Student: The target is a heavy-metal-associated domain-containing protein from Lactobacillales: MKQVISIENMSCQNCAKHVTEQLKALPGVSQVEVSLEDNVAQVETNQEHSLQDYQAALEDTIYKAIAVN

The starting antibody Fv, numbered sequentially along each chain, is: VH: EVQLVQSGAEVKKPGESLKISCKGSGYNVTLYWIGWVRQMPGKGLEWMGIIAFYNSEIRYSPSFQGQVTISADKSISTAYLQWSSLKASDTAMYYCARFKYPLNQYRFWGQGTLVTVSS VL: DIVMTQSPDSLAVSLGERATINCKSSQSLDDDGFGDSKLAWYQQKPGQPPKLLIYWASNRASGVPDRFSGSGSGTDFTLTISSLQAEDVAVYYCQQTLEYPLTFGQGTKVEIK

Folding the sequences together gives this model.
């Protein structure tokens, strides 16, 4: 399944790498594609995650998950 | 609030077995790993290894591989550190900490479990 | 394994003065050339578990006072306490977070002069 997550503070290429690594660590996630232009990450997963799960994945970073669309 | 509560201090003799525990609360344990850190009296911190609650994946420090067993029970949010045969050199403070993979760092720590092994 | 070496082993500093702790790694902690250095700093007060201060060499963890700052890249890193307070008396550890096994420096004890 695909989930699309809106993420604040992604302003650089290194941001995409960091967010990809953090989100791929979530249970069941196989692929993450980040769009800096749209401020979103597209997540391929076999386990649905809540906004709270995505916020936990990005805690202690500058990146903020603000919505799951 | 995030809490890690460890089992109480232990006084043991060489050759005895021991299993100490670390219970997590206040967060979704399936999203994190638990790490174990040893601190011998008057010494620094030593990374022992980590375990994920989600799938029980474990990574040991080579210095501790085969010396201890790390395990977890997701149903009670508890991680364990276990010895089959204690040595006097196992005398130390043992901390568990919530490990943020892949940042590879510890923000929330247990209170520590003092293990004393003496004849 | 990446060896982490701190200097000095102990340091005495007057209240309100700057404390500086150095940490060297046996190999570069730069992950990908984008300026990330996989280095953390911890504070441990007597009888307490460690507390995370700095991650990725220079980012303060939540709730850490502004007087704590981290700097450096490659193999050379520094923790600075700009104005030492009484509650800053502790042992400070660096830790490389780049590869397993994760490894700590031997610690630097900071005391009031």
């Amino acid at each position: 399944m695909k989930q699309v997550i809106s993420i604040e503070n992604m302003s650089c290429q290194n941001c995409a790498k960091h967010v990809t690594e953090q989100l791929k660590a979530l249970p069941g996630v196989s692929q993450v594609e980040v769009s800096l232009e749209d401020n979103v990450a597209q997540v391929e997963t076999n386990q649905e995650h809540s906004l709270q799960d995505y916020q936990a994945a990005l805690e202690d970073t500058i990146y903020k998950a603000i919505a799951v669309n | 609030e995030v809490q890690l509560v460890q089992s109480g201090a232990e006084v043991k003799k060489p050759g005895e077995s021991l299993k100490i525990s670390c219970k997590g609360s206040g967060y979704n344990v399936t999203l994190y790993w638990i790490g174990w850190v040893r601190q011998m009296p008057g010494k620094g911190l030593e990374w022992m290894g980590i375990i994920a609650f989600y799938n029980s994946e474990i990574r040991y420090s080579p210095s501790f591989q085969g010396q201890v067993t790390i395990s977890a029970d997701k149903s009670i949010s508890t991680a364990y550190l276990q010895w089959s045969s204690l040595k006097a050199s196992d005398t130390a403070m043992y901390y568990c900490a919530r490990f943020k993979y892949p940042l590879n760092q510890y923000r929330f720590w247990g209170q520590g479990t003092l293990v004393t092994v003496s004849s | 394994d990446i060896v982490m070496t701190q200097s000095p082993d102990s340091l005495a500093v007057s209240l309100g003065e700057r404390a500086t702790i150095n940490c060297k790694s046996s190999q570069s902690l730069d992950d990908d050339g984008f300026g990330d250095s996989k280095l953390a700093w911890y504070q441990q007060k007597p009888g307490q578990p460690p507390k995370l201060l700095i991650y990725w060499a220079s980012n303060r963890a939540s709730g850490v006072p502004d007087r704590f700052s981290g700097s450096g890249s490659g193999t050379d890193f520094t923790l600075t306490i700009s104005s030492l307070q009484a509650e800053d008396v502790a042992v400070y550890y660096c830790q490389q977070t780049l590869e397993y096994p994760l490894t700590f420096g031997q610690g630097t004890k900071v005391e009031i002069k």

Tutor: All structures and outcomes here are computed, and none has been checked by experiment.

Student: The first mutant is VH K100N+P102K with VL T97S. What happens?

Tutor: In CDR-H3, VH K100 hydrogen-bonds to the target's Q22 and A57 backbone, while VH P102 rests against target E21 and Q22. VL T97 has no lasting contact. The mutant ranks lower than the start and cannot be placed reliably. Disturbing two CDR-H3 contact residues may be the cause.

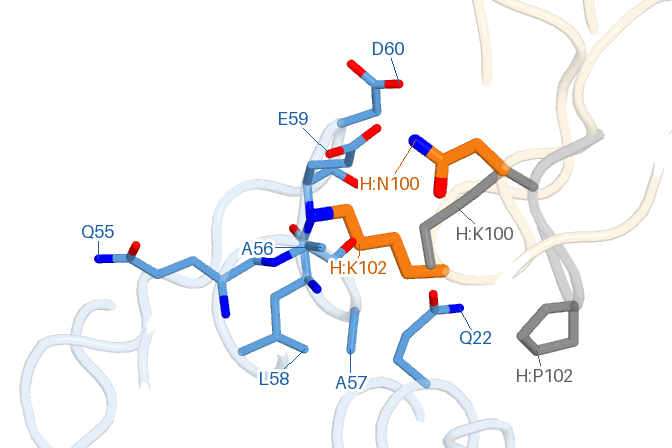
VH P102K+K100N overlaid on the earlier pose near target Q22 and A57, with old side chains gray, new ones orange and target residues blue. In every panel, a dashed line is a polar contact in that particular model; the text goes by what most predictions agree on, which may be fewer bonds.

Student: What about VH Y32F+Y54M+L103Y with VL D31L?

Tutor: VH Y32 hydrogen-bonds to target E59, VH Y54 touches P27, VH L103 touches Q22, and VL D31 pairs with K17 while sitting near the like-charged E21. This underperforms in silico, with no dependable pose. Removing a hydroxyl and a carboxylate that both had partners could contribute.

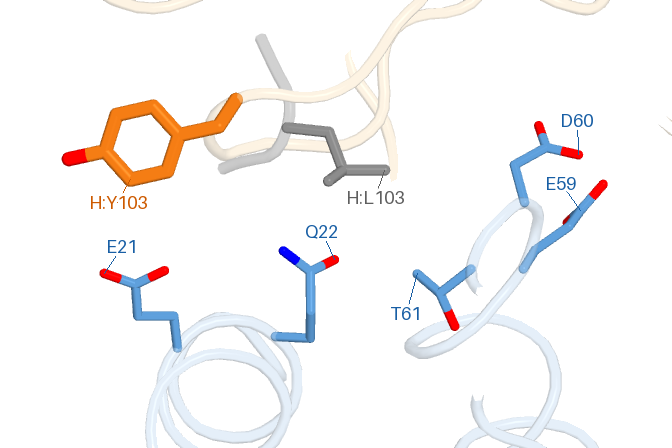
VH L103Y near target E21, Q22 and D60.

Student: And VL F34W alone?

Tutor: This CDR-L1 phenylalanine only grazes target N14. The ranking hardly moves. Tryptophan also just grazes N14, so the larger ring seems to add little here.

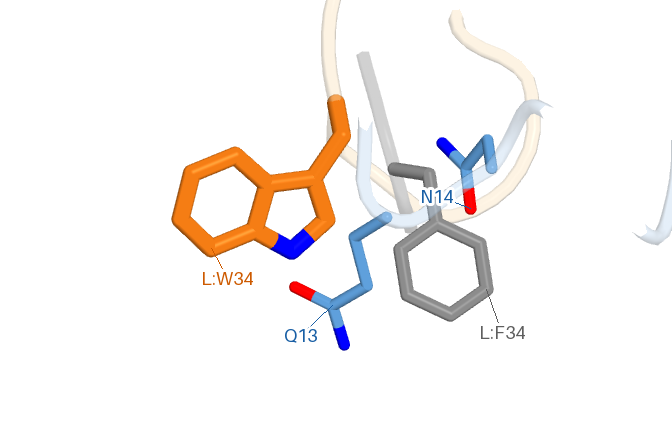
VL F34W beside target Q13 and N14.

Student: How does VH L31F+Y101R+P102K+L103R fare?

Tutor: VH L31 lies against target P27 and D53, VH Y101 brushes A25, and VH P102 and L103 cover Q22. The mutant is predicted to bind worse, and its placement is uncertain. Three adjacent positive charges may be too much for this loop.

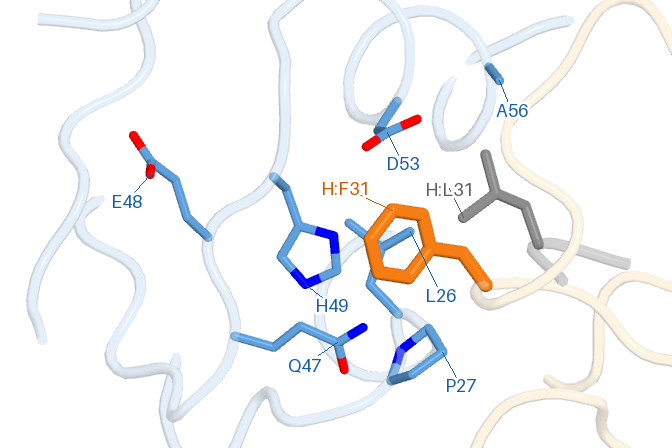
VH L31F near target P27 and D53.

Student: Next is VH Y32N+P102N with VL F34Y.

Tutor: These residues meet the target at E59, at E21 and Q22, and faintly at N14, respectively. The modelled interface deteriorates, leaving no trustworthy pose. Perhaps asparagine is too short to replace tyrosine at E59, but no edit is isolated.

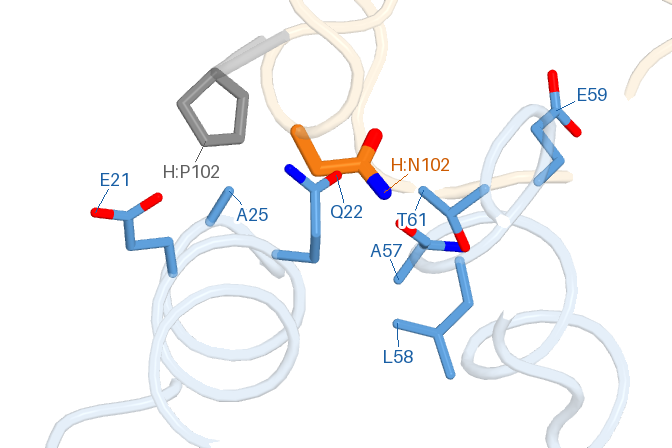
VH P102N overlaid on the earlier pose near target E21 and Q22.

Student: What if VH F99G joins VH K100N+P102K and VL T97S?

Tutor: VH F99 has no regular target contact, while its neighbor K100 bonds to target Q22 and A57. This too ranks below the start, with no settled pose. Glycine does not rescue the other edits.

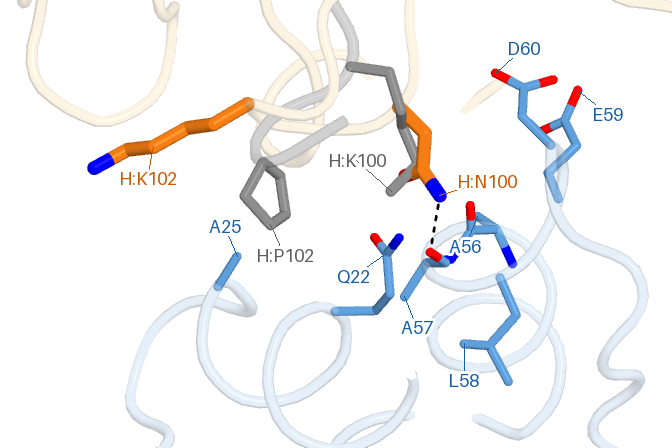
VH K100N+P102K near target Q22, A57 and D60.

Student: And VH K100T+P102E with VL D31Y+F34D?

Tutor: The VH residues both contact target Q22, VL D31 pairs with K17, and VL F34 skims N14. The set is predicted to destabilize the complex, and the pose is unclear. A glutamate near target E21 could be repelled, though that is a guess.

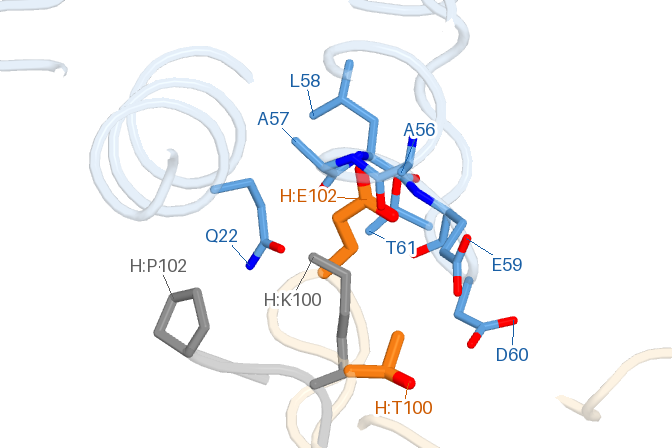
VH P102E+K100T overlaid on the earlier pose near target Q22 and D60.

Student: What about VH L31Y with VL D31P+F34E+S37A?

Tutor: VH L31 touches target P27 and D53, VL D31 pairs with K17, VL F34 skims N14, and VL S37 has no steady partner. The result is about level, so the start remains the current lead. VH Y31 hydrogen-bonds to D53, and VL E34 takes over the K17 salt bridge. Lost contacts at P27 and E21 may offset the gains.

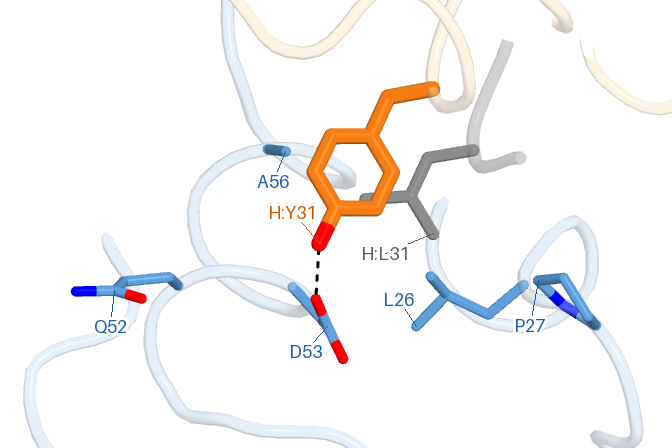
VH L31Y near target P27, D53 and A56.

Student: Then comes VH P102R+L103I with VL F34W.

Tutor: VH P102 leans on target E21 and Q22, VH L103 on Q22, and VL F34 only brushes N14. This mutant outperforms the start in silico and becomes the current lead. VH R102 forms a salt bridge with E21, despite the positive K24 nearby, and VH I103 covers E21 and Q22. VL W34 now lies along K17, H18 and E21 on the same helix. Since F34W alone was neutral, the gain probably needs at least one VH edit.

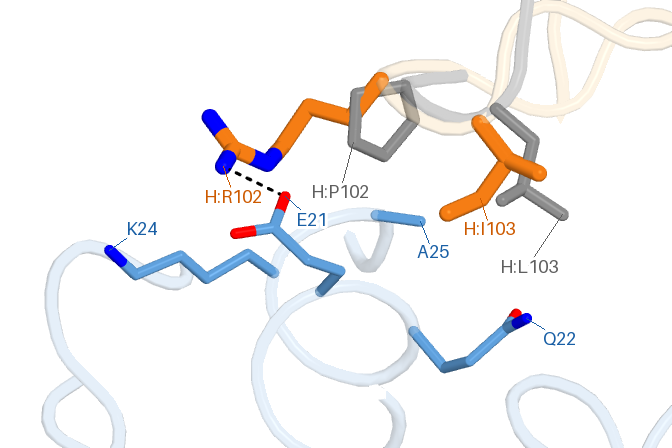
VH P102R+L103I near target E21, Q22 and K24, with the old binder overlaid on the new pose.

Student: What does VH K100Q do to that lead?

Tutor: Here the lysine hydrogen-bonds to target Q22 and the A57 backbone, touches A25, and forms a salt bridge with D60. The mutant ranks far lower and has no reliable placement. In this setting, the lysine's reach or charge apparently matters.

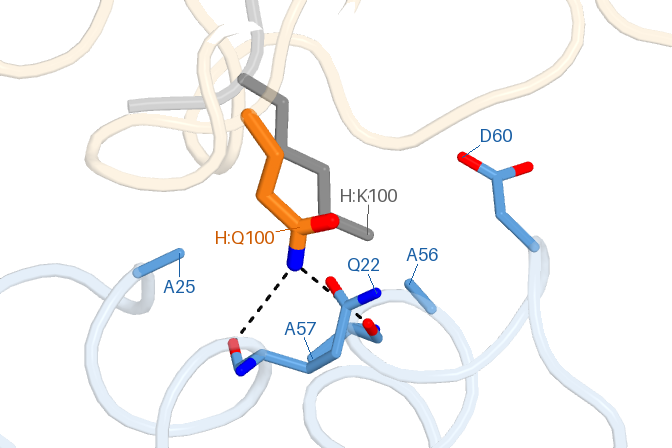
VH K100Q near target Q22, A57 and D60.

Student: And VH F99G+Q105R+R107N with VL Y55M?

Tutor: VH F99 has no steady contact, VH R107 forms a salt bridge with target D60, and VH Q105 and the framework residue VL Y55 graze D60. The modelled interface improves, making this the current lead. VH R105 hydrogen-bonds to Q22, VH N107 bonds to E59, and VL M55 settles against D60. VH K100 leaves Q22 and gains E59 and the A56 backbone, while VH R102 loses its E21 bridge. The redistributed polar contacts may explain the gain, which belongs to the whole set.

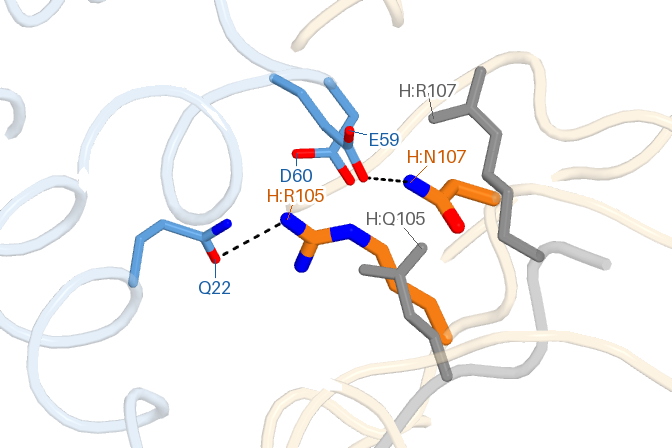
VH R107N+Q105R near target Q22, E59 and D60.

Student: What about lengthening an acid, with VL D36E?

Tutor: The aspartate hydrogen-bonds to target N14 and H18. Predicted binding is essentially unchanged, and the lead stays. Glutamate loses those bonds and approaches the like-charged E21, so they seem dispensable, or are offset by a new contact between VL W56 and E21.

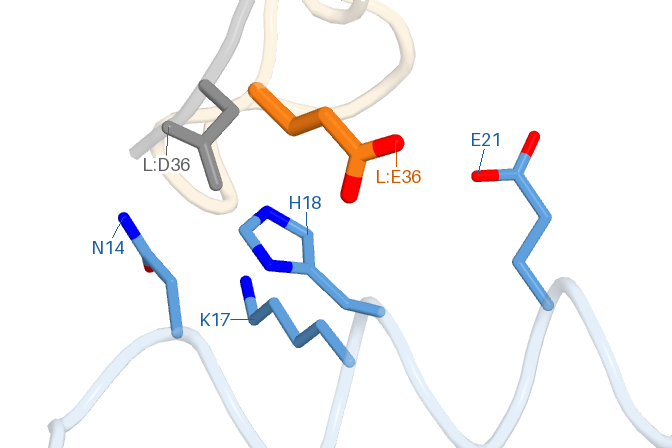
VL D36E near target N14, H18 and E21.

Student: What does VH K100Q do on the current lead?

Tutor: The lysine now bonds to the target's A56 and A57 backbone and pairs with E59. This time the mutant is predicted to bind far better, and it becomes the current lead. Glutamine, which both donates and accepts hydrogen bonds, engages the A56 backbone, E59 and D60. VH Y101 moves from A25 to P27, and VL S62 gains a backbone bond to D60. The same edit ranked far lower before, so context matters. Possibly VH R105, by taking over Q22, relieves the need for lysine.

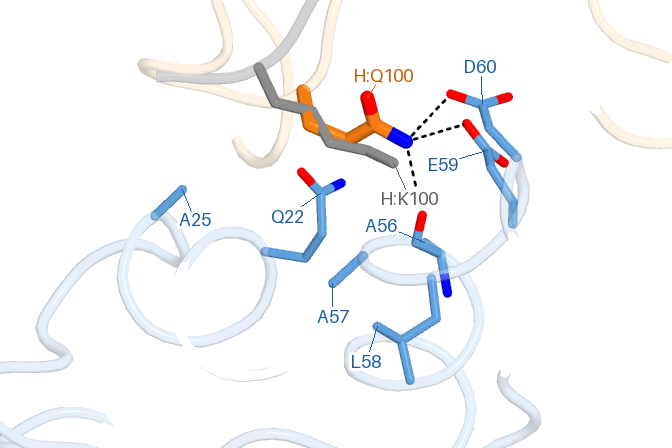
VH K100Q near target A56, E59 and D60.

Student: Next, VH N28Y+R98T+I103G?

Tutor: VH N28 brushes target D53, VH R98 forms a salt bridge with E59, and VH I103 covers E21, Q22 and A25. The mutant underperforms badly in silico, with no credible pose. Removing both a charge pair and a nonpolar contact is the likely cost.

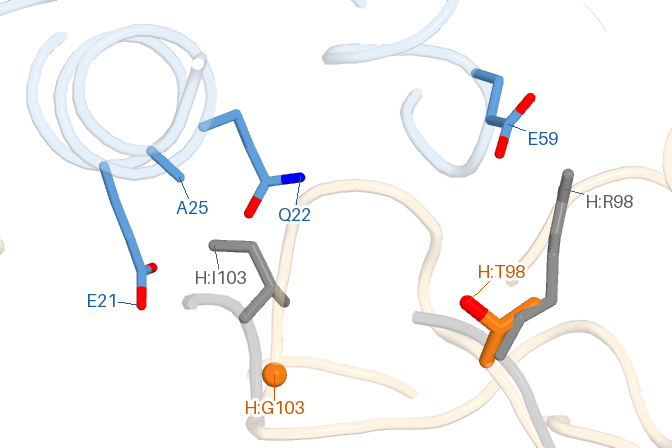
VH I103G+R98T overlaid on the earlier pose near target E21, Q22, A25 and E59.

Student: How about VH Y101F+N107R with VL W34E?

Tutor: VH Y101 rests against target P27, VH N107 bonds to E59 and D60, and VL W34 lies against K17. The modelled interface deteriorates sharply. VH R107 restores a salt bridge with D60, but VH F101 and VL E34 make only glancing contact. VH Y32 also loses E59, and VH Q100 loses A56. One salt bridge seemingly cannot repay these losses.

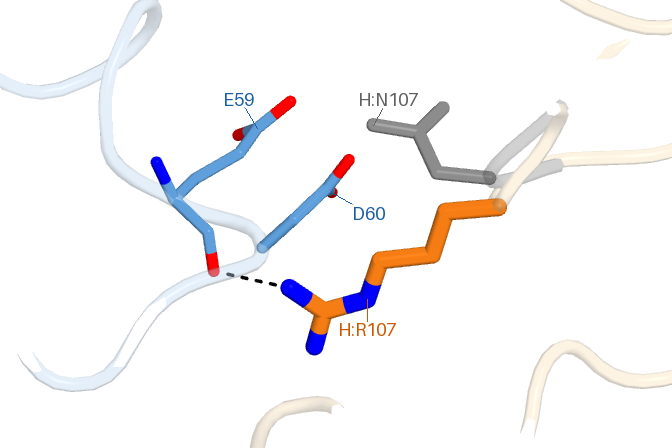
VH N107R beside target E59 and D60.

Student: And VH T30R+Y101A with VL N59Y?

Tutor: VH T30 skims target P27, VH Y101 sits against it, and VL N59 brushes H18. These edits are predicted to destabilize the complex greatly. VH R30 does reach Q47 and D53, and VL Y59 meets H18. But VH A101 no longer covers P27, and VH Q100 loses its bonds to A56 and E59, which probably outweighs the peripheral gains.

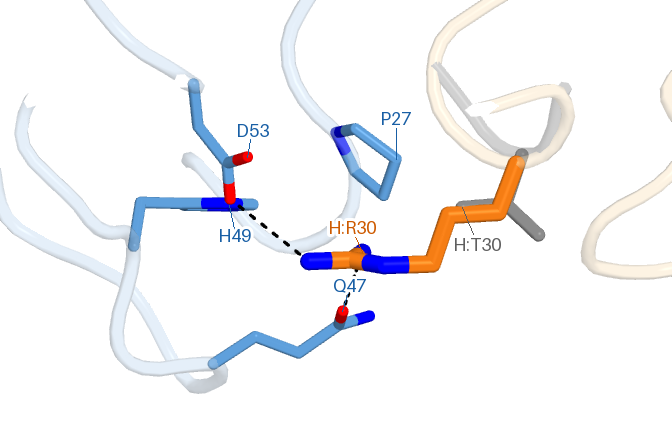
VH T30R near target P27, Q47 and D53.

Student: What about VH I103L, restoring the original residue?

Tutor: The isoleucine fits against target E21, Q22 and A25. This mutant ranks far below the current lead. Leucine touches the same residues, so its own contacts do not explain the drop. However, VH Q100 loses E59 and D60, and VH Y101 loses P27, suggesting that isoleucine's branching near the backbone helps position the loop.

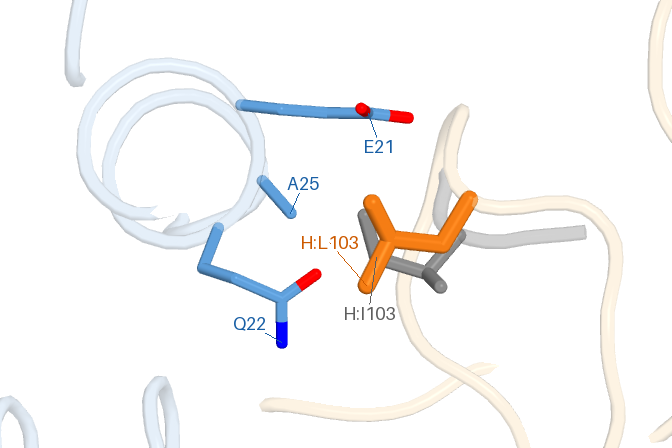
VH I103L against target E21, Q22 and A25.

Student: Which design is best overall?

Tutor: The one carrying VH F99G+K100Q+P102R+L103I+Q105R+R107N and VL F34W+Y55M. It ranks far above the start, with a confidently modelled interface: VH: EVQLVQSGAEVKKPGESLKISCKGSGYNVTLYWIGWVRQMPGKGLEWMGIIAFYNSEIRYSPSFQGQVTISADKSISTAYLQWSSLKASDTAMYYCARGQYRINRYNFWGQGTLVTVSS VL: DIVMTQSPDSLAVSLGERATINCKSSQSLDDDGWGDSKLAWYQQKPGQPPKLLIMWASNRASGVPDRFSGSGSGTDFTLTISSLQAEDVAVYYCQQTLEYPLTFGQGTKVEIK

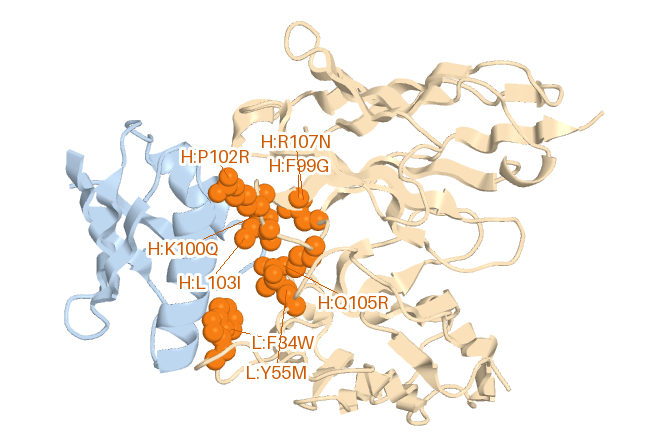
The final complex, with the target pale blue, the binder pale orange and side chains that differ from the start as orange spheres.

Student: So what does this target want from a binder?

Tutor: The predictions favor a hydrogen-bond network around the target's acidic E59 and D60 loop. VH Y32, Q100 and N107 supply neutral partners, and VH R98 supplies a positive charge. Glutamine at VH 100 is favored only once the surrounding edits are present.

Along the target helix from K17 to A25, they favor isoleucine at VH 103, a long donor at VH 105 for Q22, and tryptophans at VL 34 and 56, with VL K38 pairing with E21. Target P27 is covered by VH L31, Y54 and Y101. The clearest single-edit evidence concerns VH 100 and 103, while VL 36 tolerates either acid.

The predictions argue against leucine at VH 103 in the final loop and, less directly, against removing VH R98 or Y101 or crowding VH 101 to 103 with positive charge. Above all, avoid trading the network around VH Q100 for extra contacts at the edge.